The starting design was a nanobody modelled against a largely helical patch of an EthD domain-containing protein. All structures and binding effects described here were computed, and none was measured in a laboratory.

Target sequence: MTVNATVLYPTEADATFDLDYYLKTHMPLVSKNWSKYGLKSWQVIQYQTAPDGSKPYNIGALLTWESADGLKNALAGEEAATVFGDVPNFSNKSPIFIAGDIVGTS

Starting nanobody: EVQLLESGGGEVQPGGSLRLSCAASGFTLDNYVMSWYRQAPGKQREWVSTILLPFLIRYAESVKGRFTISRDNAKNTLYLQMSSLRAEDTAVYYCARAPPGIKDYKSPSGYDVWGQGTLVTVKP

Predicted structure:
């Protein structure tokens, strides 16, 4: 069963985020290191302010994986240090990481 | 100036507990890969634990289930909670910060900032 991993970077007064680096360098690095574990695709979202006026997150990444085992193996692998160790090059905040089964599509 | 300062070492009986602290200054440790290392007399510096992200933590096999790495971002401080201490845990303990893009977090050569160390002595 395919799974989604969602990585969210917070909106905070002192938060900085280099979107150009993220798109041109970081996400290709992620693909290079994690494709062997079944990472199939990614989408990067620059969030808008919600209708209630809030914006808890600024940038998110949606990663589609072939399986939960693939995601588990990627997080346990040695490459995770390369992927997450790159964060200071584009963000001064650590992300939130959530994941789950993709249980429906249209 | 980027600095790390360890504290909390001391003498303890076998089976005892200690909590080490590593205060960071000159940078925010939240988004960095951070590690604890230790060096016993006459031995090479040995990897103990790494926090990659709050949800992604690694331990050396010799300390699994006994040591817990954590951090408090409000205090900009890394911790190592040590329990069930043994004589072989006697060492100077160091915290370290990885530069962006570290490849081998278990190798001390991959770290760019080190603290001065804090001594833990577990009586035989």
């Amino acid at each position: 069963m395919t799974v989604n991993a969602t990585v969210l970077y917070p909106t905070e007064a002192d938060a900085t985020f280099d979107l150009d680096y993220y798109l041109k360098t970081h996400m290709p690095l992620v693909s290079k290191n994690w494709s062997k574990y079944g990472l199939k695709s990614w989408q990067v979202i620059q969030y808008q302010t919600a209708p209630d006026g809030s914006k808890p997150y600024n940038i998110g990444a949606l990663l589609t994986w072939e399986s939960a085992d693939g995601l588990k193996n990627a997080l346990a692998g040695e490459e995770a240090a390369t992927v997450f160790g790159d964060v200071p090059n584009f963000s001064n905040k650590s992300p939130i990481f959530i994941a789950g089964d993709i249980v429906g599509t249209s | 100036e980027v600095q790390l300062l360890e504290s909390g070492g001391g003498e303890v009986q076998p089976g005892g507990s200690l909590r080490l602290s590593c205060a960071a200054s000159g940078f925010t440790l939240d988004n960095y890969v951070m590690s604890w290392y230790r060096q016993a007399p006459g031995k090479q510096r040995e990897w103990v634990s790494t926090i990659l992200l709050p949800f992604l933590i690694r331990y050396a096999e010799s300390v699994k289930g006994r040591f817990t790495i954590s951090r408090d971002n409000a205090k900009n401080t890394l911790y190592l909670q040590m329990s069930s201490l043994r004589a072989e845990d006697t060492a100077v303990y160091y915290c370290a910060r990885a530069p962006p893009g570290i490849k081998d977090y278990k190798s001390p050569s991959g770290y760019d900032v080190w603290g001065q160390g804090t001594l833990v002595t577990v009586k035989p």

Residues are numbered sequentially along each chain, not by an antibody scheme. The nanobody's CDR1 lay against target P88 and the loop from S91 to S94. CDR2 covered a hydrophobic surface formed by target L75, A81, F84, P95 and F97, while CDR3 reached target A81, G85, P88 and N89. Each variant was made from the running best, initially this design, and compared with it.

## Variant 1: Y32F

In CDR1, Y32 rested against target P88. Removing its hydroxyl with Y32F was predicted to be neutral, and the starting design stayed in place. F32 kept the proline contact, suggesting that the ring mattered more than the hydroxyl, although binder D30 lost its hydrogen bond to the backbone of target S94.

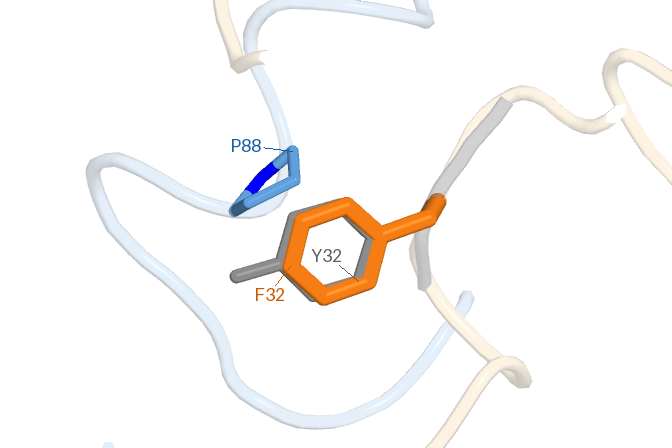
Y32F beside target P88, with the old side chain in gray, the new one in orange and the target in blue. Only one of the repeated predictions is pictured each time, with dashes for its possible hydrogen bonds; only those that persist from model to model count as bonds in the text.

## Variant 2: D30Y

D30, also in CDR1, hydrogen-bonded to both the side chain and the backbone of target S94. With D30Y, computed binding went down sharply. The tyrosine lay against target K93 and S94 and formed hydrogen bonds with both. Binder F55 gained contact with target F84, while binder N31 came away from target P88. A bulky ring may have disturbed the seating of CDR1, though the contacts hardly explain so large a drop.

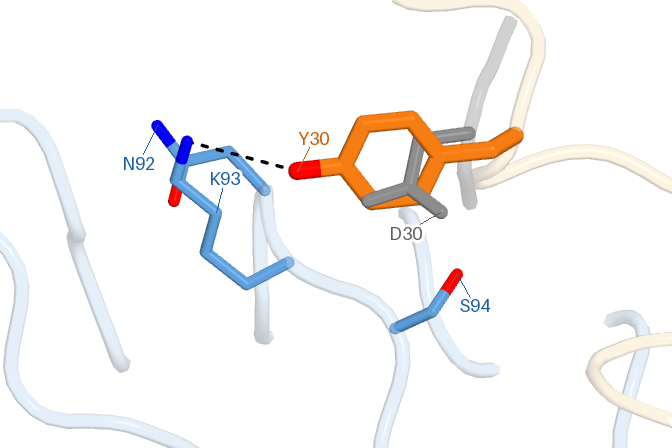
D30Y with target N92, K93 and S94.

## Variant 3: R58Q

R58 in CDR2 touched target A76 and donated hydrogen bonds to the backbone of L75 and G77. The R58Q variant ranked lower and was set aside. The shorter glutamine only grazed A76. Binder L52 picked up target A80, but in CDR1, D30 lost its bonds to target S94 and N31 lost contact with target P88. The cost may therefore have come from a wider shift in the interface as much as from the missing arginine.

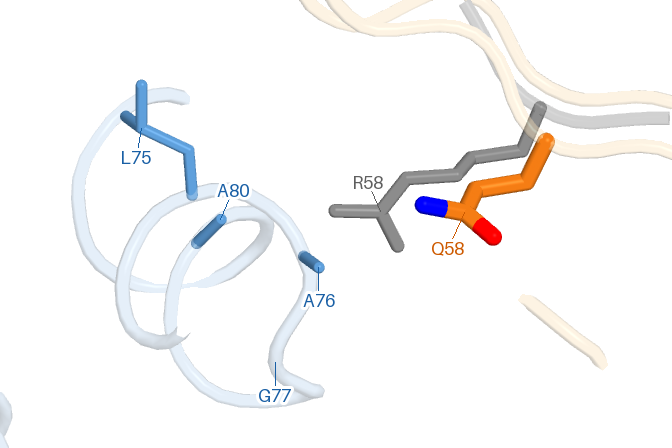
R58Q near target L75, A76, G77 and A80.

## Variant 4: D104S

D104 in CDR3 had no consistent contact with the target. D104S was predicted to be beneficial and became the running best. The serine lightly brushed target E78, and binder I102 settled against target A81, while binder G101 lost its backbone hydrogen bond with target G85. Removing a negative charge near E78 probably relieved repulsion, which can act without direct contact.

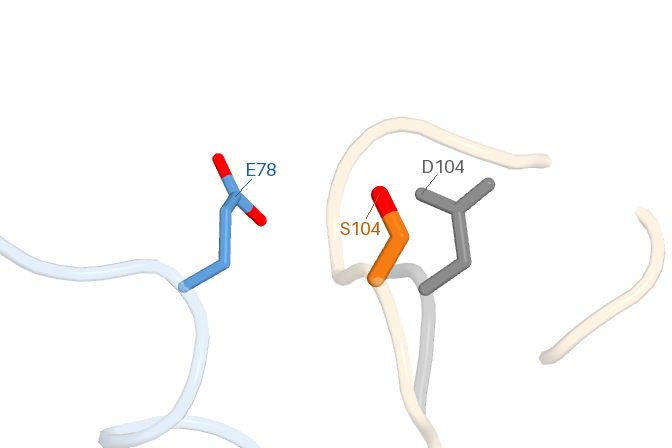
D104S and target E78.

## Variant 5: L52W

L52W enlarged a CDR2 side chain that sat on target A81. It scored below the running best. The tryptophan touched target A81 and F84 and hydrogen-bonded to the A81 backbone. Other contacts formed too, but binder L56, P100 and I102 parted from target L75, N89 and A81, respectively. The large ring likely made its contacts at the expense of its neighbours' fit.

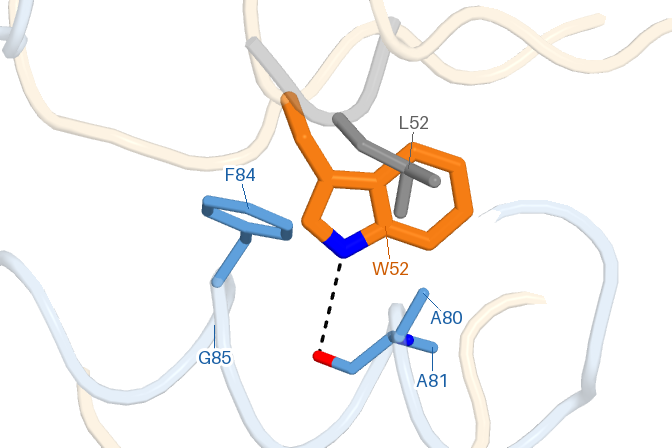
L52W among target A80, A81, F84 and G85.

## Variant 6: Y32K

Y32K exchanged the CDR1 ring lying on target P88 for a flexible, positively charged chain. The mutation was predicted to destabilize the complex. K32 scarcely reached P88, and binder N31 lost contact with target K93, although the backbone of binder D30 gained a bond to target S94. Lysine presumably could not replace the flat face that an aromatic ring offers a proline.

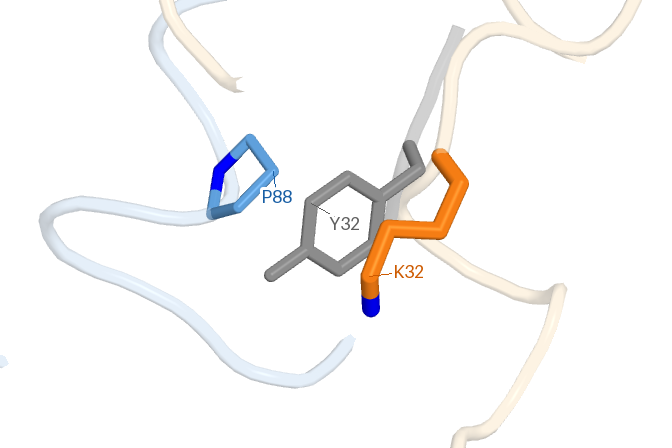
Y32K next to target P88.

## Variant 7: F55T

F55 in CDR2 leaned on F97, in a strand of the target. Computed binding went up with F55T, which joined D104S in the running best. The threonine hardly touched F97, but binder L53 now reached that ring, binder V33 met target F84, and framework R71 hydrogen-bonded to target S94. Binder D30 gave up its bond to the S94 backbone. The smaller side chain may have let the surrounding surface sit closer.

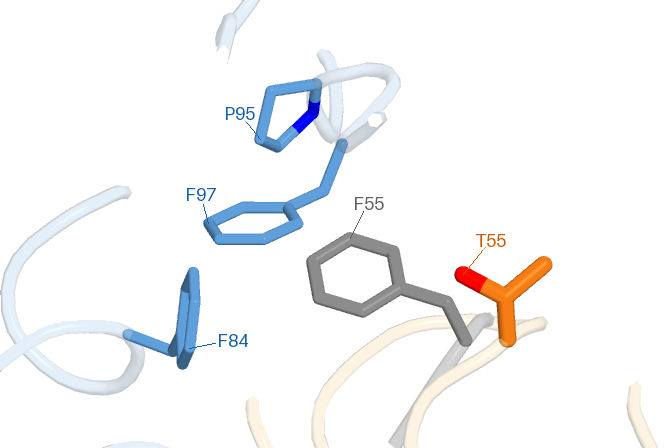
F55T with target F84, P95 and F97.

## Variant 8: Y32E

Y32E placed an acid where the CDR1 tyrosine covered target P88. This variant ranked far lower. Glutamate made only glancing contact with P88, binder P100 also lost that proline, and binder D30 lost its bond to target S94. Since phenylalanine had been tolerated and neither charge was, the position appeared to need an aromatic surface.

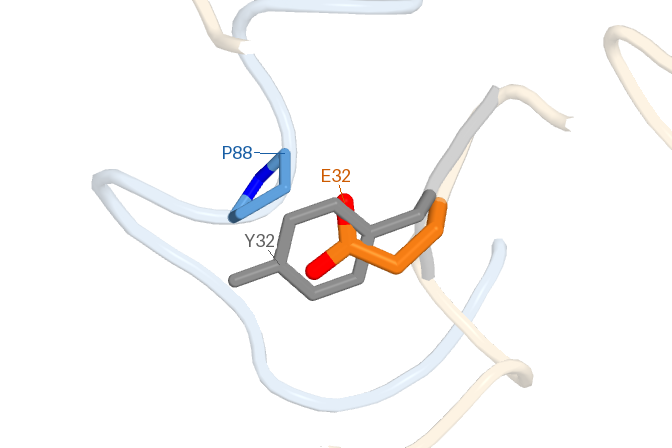
Y32E beside target P88.

## Variant 9: S109G

S109 in CDR3 made no lasting contact with the target. S109G left computed binding essentially unchanged and was not carried forward. The glycine also stayed clear of the target, so this side chain probably contributed little to the interface.

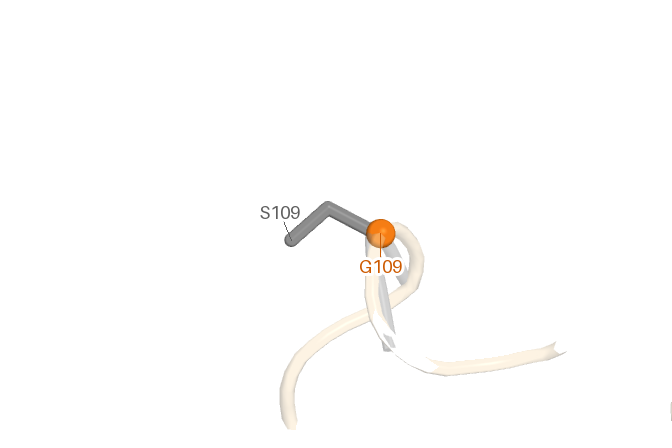
S109G, with no target residue near enough to be drawn.

## Variant 10: P100K

P100 in CDR3 nestled against target P88 and N89. P100K was predicted to be strongly deleterious. The variant could not be placed reliably on the target, so its contacts are unknown. Proline may have both shaped the loop and supplied a compact nonpolar surface, roles that a long, charged lysine would fill poorly.

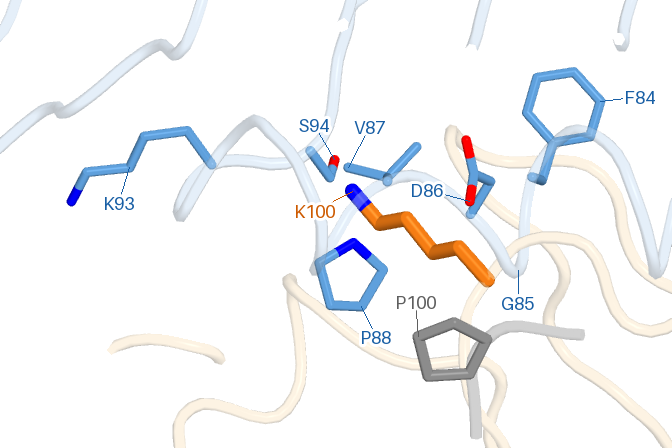
P100K laid onto the earlier design's pose, near target F84 through P88, K93 and S94.

## Variant 11: N31R

N31 in CDR1 touched target P88, N92 and K93 and hydrogen-bonded to the backbone of S91. N31R scored below the running best. Arginine preserved these contacts except the one with K93. Binder V33 left target F84, and binder D30 now bonded to target S94 through its backbone instead of its side chain. The site seemed better suited to a compact, neutral residue, perhaps partly because K93 is itself positive.

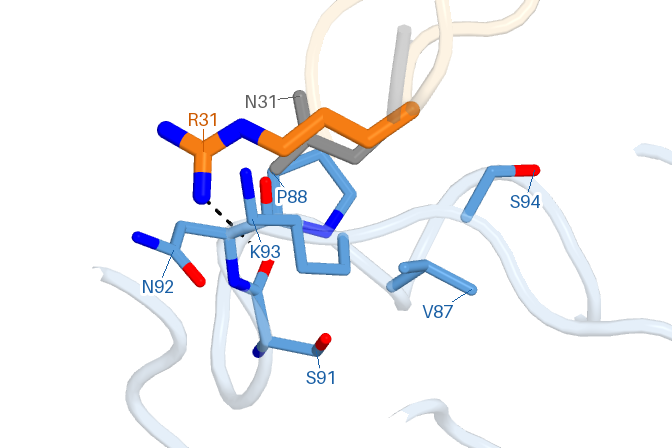
N31R with target V87, P88 and S91 through S94.

## Variant 12: R58P

In the running best, R58 of CDR2 retained only its hydrogen bond to the backbone of target L75. R58P ranked about level and was not kept. Proline made no stable target contact, and binder D30 lost its bond to target S94. The arginine may have mattered less in this background than when R58Q was tried, but the contacts do not fully explain the difference.

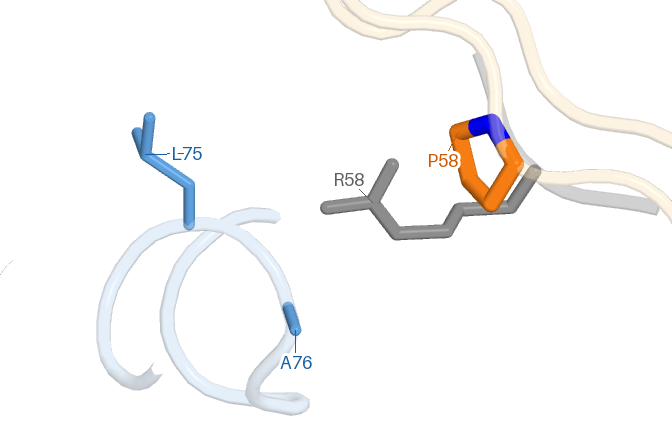
R58P near target L75 and A76.

## Variant 13: D30E

D30E lengthened the CDR1 acid that hydrogen-bonded to target S94. The mutation was predicted to be neutral, leaving the running best as it was. E30 lay along target K93 and S94 and bonded to the S94 backbone. Unlike tyrosine, it kept a slender, negative side chain near K93, which may be why it was tolerated.

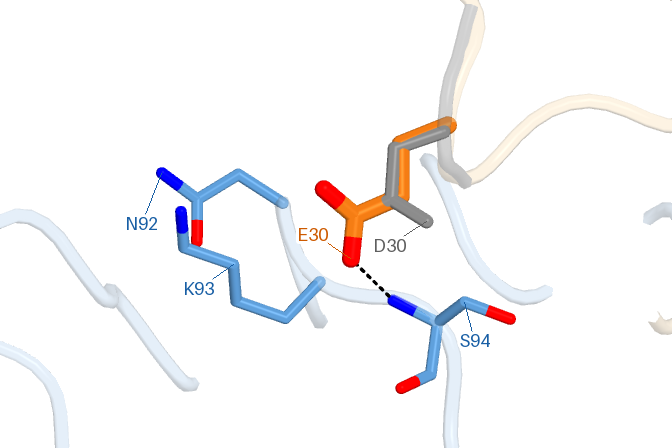
D30E alongside target N92, K93 and S94.

## Variant 14: P54L

P54 in CDR2 only skimmed target S94. Computed binding went down steeply with P54L. Leucine found no steady partner, and framework R71 lost its hydrogen bond to target S94. With so little direct contact at stake, the proline's likely role was to hold CDR2 in shape.

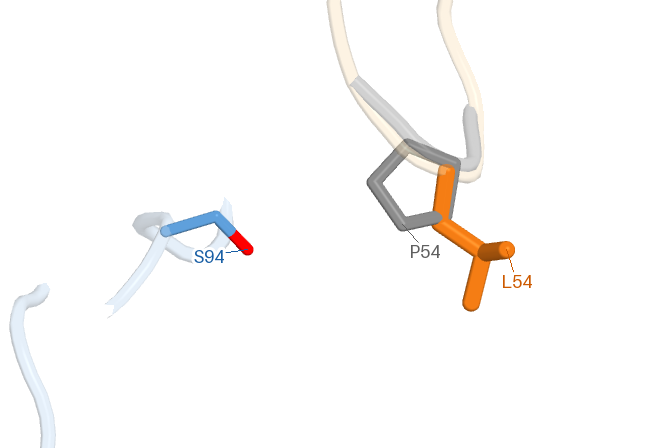
P54L and target S94.

## Variant 15: I102Y

I102 in CDR3 rested on target A81, and its backbone hydrogen-bonded to target T82. I102Y was predicted to destabilize the complex greatly. Tyrosine still touched A81, but the T82 bond disappeared, as did the contact between binder V33 and target F84. Binder R58 gained contacts with target A76 and G77. The larger ring may have pushed CDR3 out of its close fit along the helix.

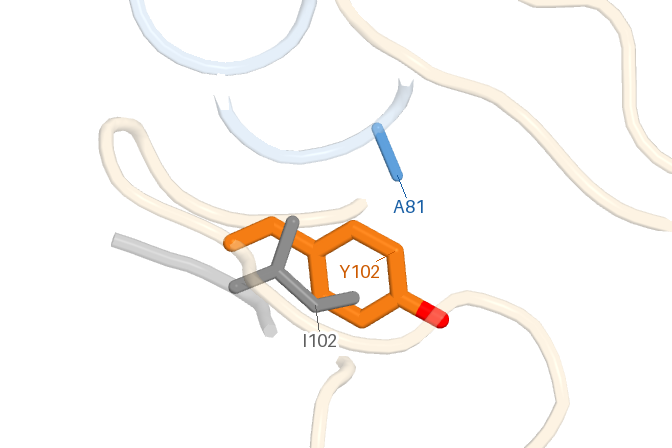
I102Y beside target A81.

## Variant 16: Y105E

Y105 in CDR3 also lay against target A81. Y105E scored above the running best and was carried forward. The glutamate made little contact with A81, while binder R58 regained target A76 and its bond to the G77 backbone, and binder D30 lost its bond to target S94. Removing the ring may have eased crowding, but the contacts leave the cause uncertain, since R58 had made similar gains with I102Y.

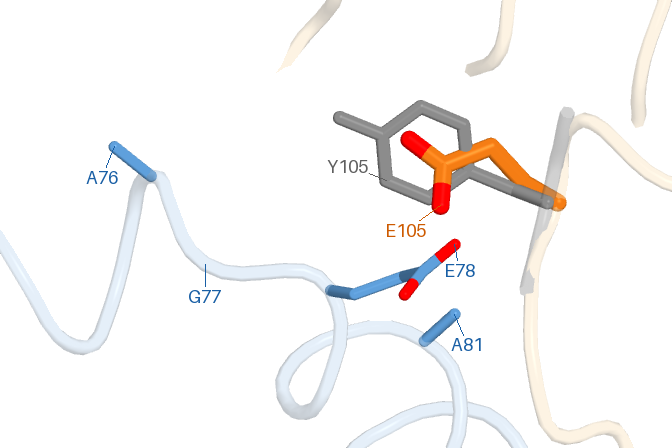
Y105E with target A76, G77, E78 and A81.

## The resulting design

The best design overall was D104S+F55T+Y105E, which ranked far higher than the start in computed binding and had a confidently predicted interface.

Final nanobody: EVQLLESGGGEVQPGGSLRLSCAASGFTLDNYVMSWYRQAPGKQREWVSTILLPTLIRYAESVKGRFTISRDNAKNTLYLQMSSLRAEDTAVYYCARAPPGIKSEKSPSGYDVWGQGTLVTVKP

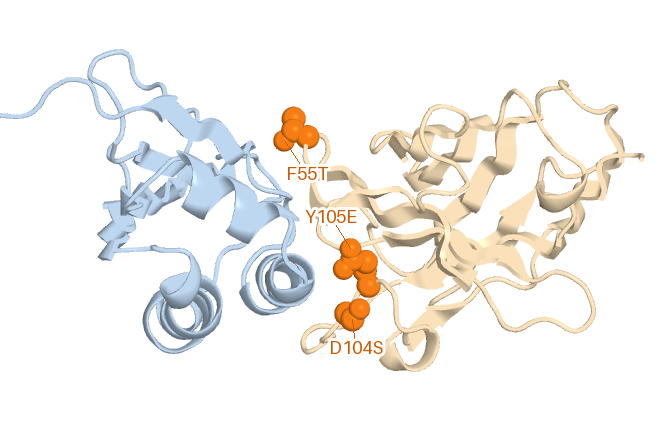
The whole final complex, with the target in pale blue, the binder in pale orange and the side chains that differ from the start as orange spheres.

The predictions favored a binder that covered the target's nonpolar surface closely. Around target P88, that meant an aromatic ring at binder position 32, proline at 100 and a compact asparagine at 31 bonded to the target's S91 backbone. The aliphatic binder residues V33, L52, L53, L56 and I102 together covered target L75, A80, A81, F84, P95 and F97, with binder P54 probably supporting CDR2.

Polar contacts completed the modelled interface: binder S104 bonded to target E78, R71 to target S94, and R58 to the backbone of target L75 and G77, although proline was tolerated at 58 in one background. Either acid suited binder position 30.

The predictions disfavored large aromatics at binder positions 30, 52 and 102, a charge at 32, arginine at 31, glutamine at 58, aspartate at 104 and the tested replacements of P54 and P100. Overall, they favored keeping the ring that faced target P88, using medium-sized hydrophobic side chains over target A81 and F84, and placing smaller polar residues at binder positions 55 and 105.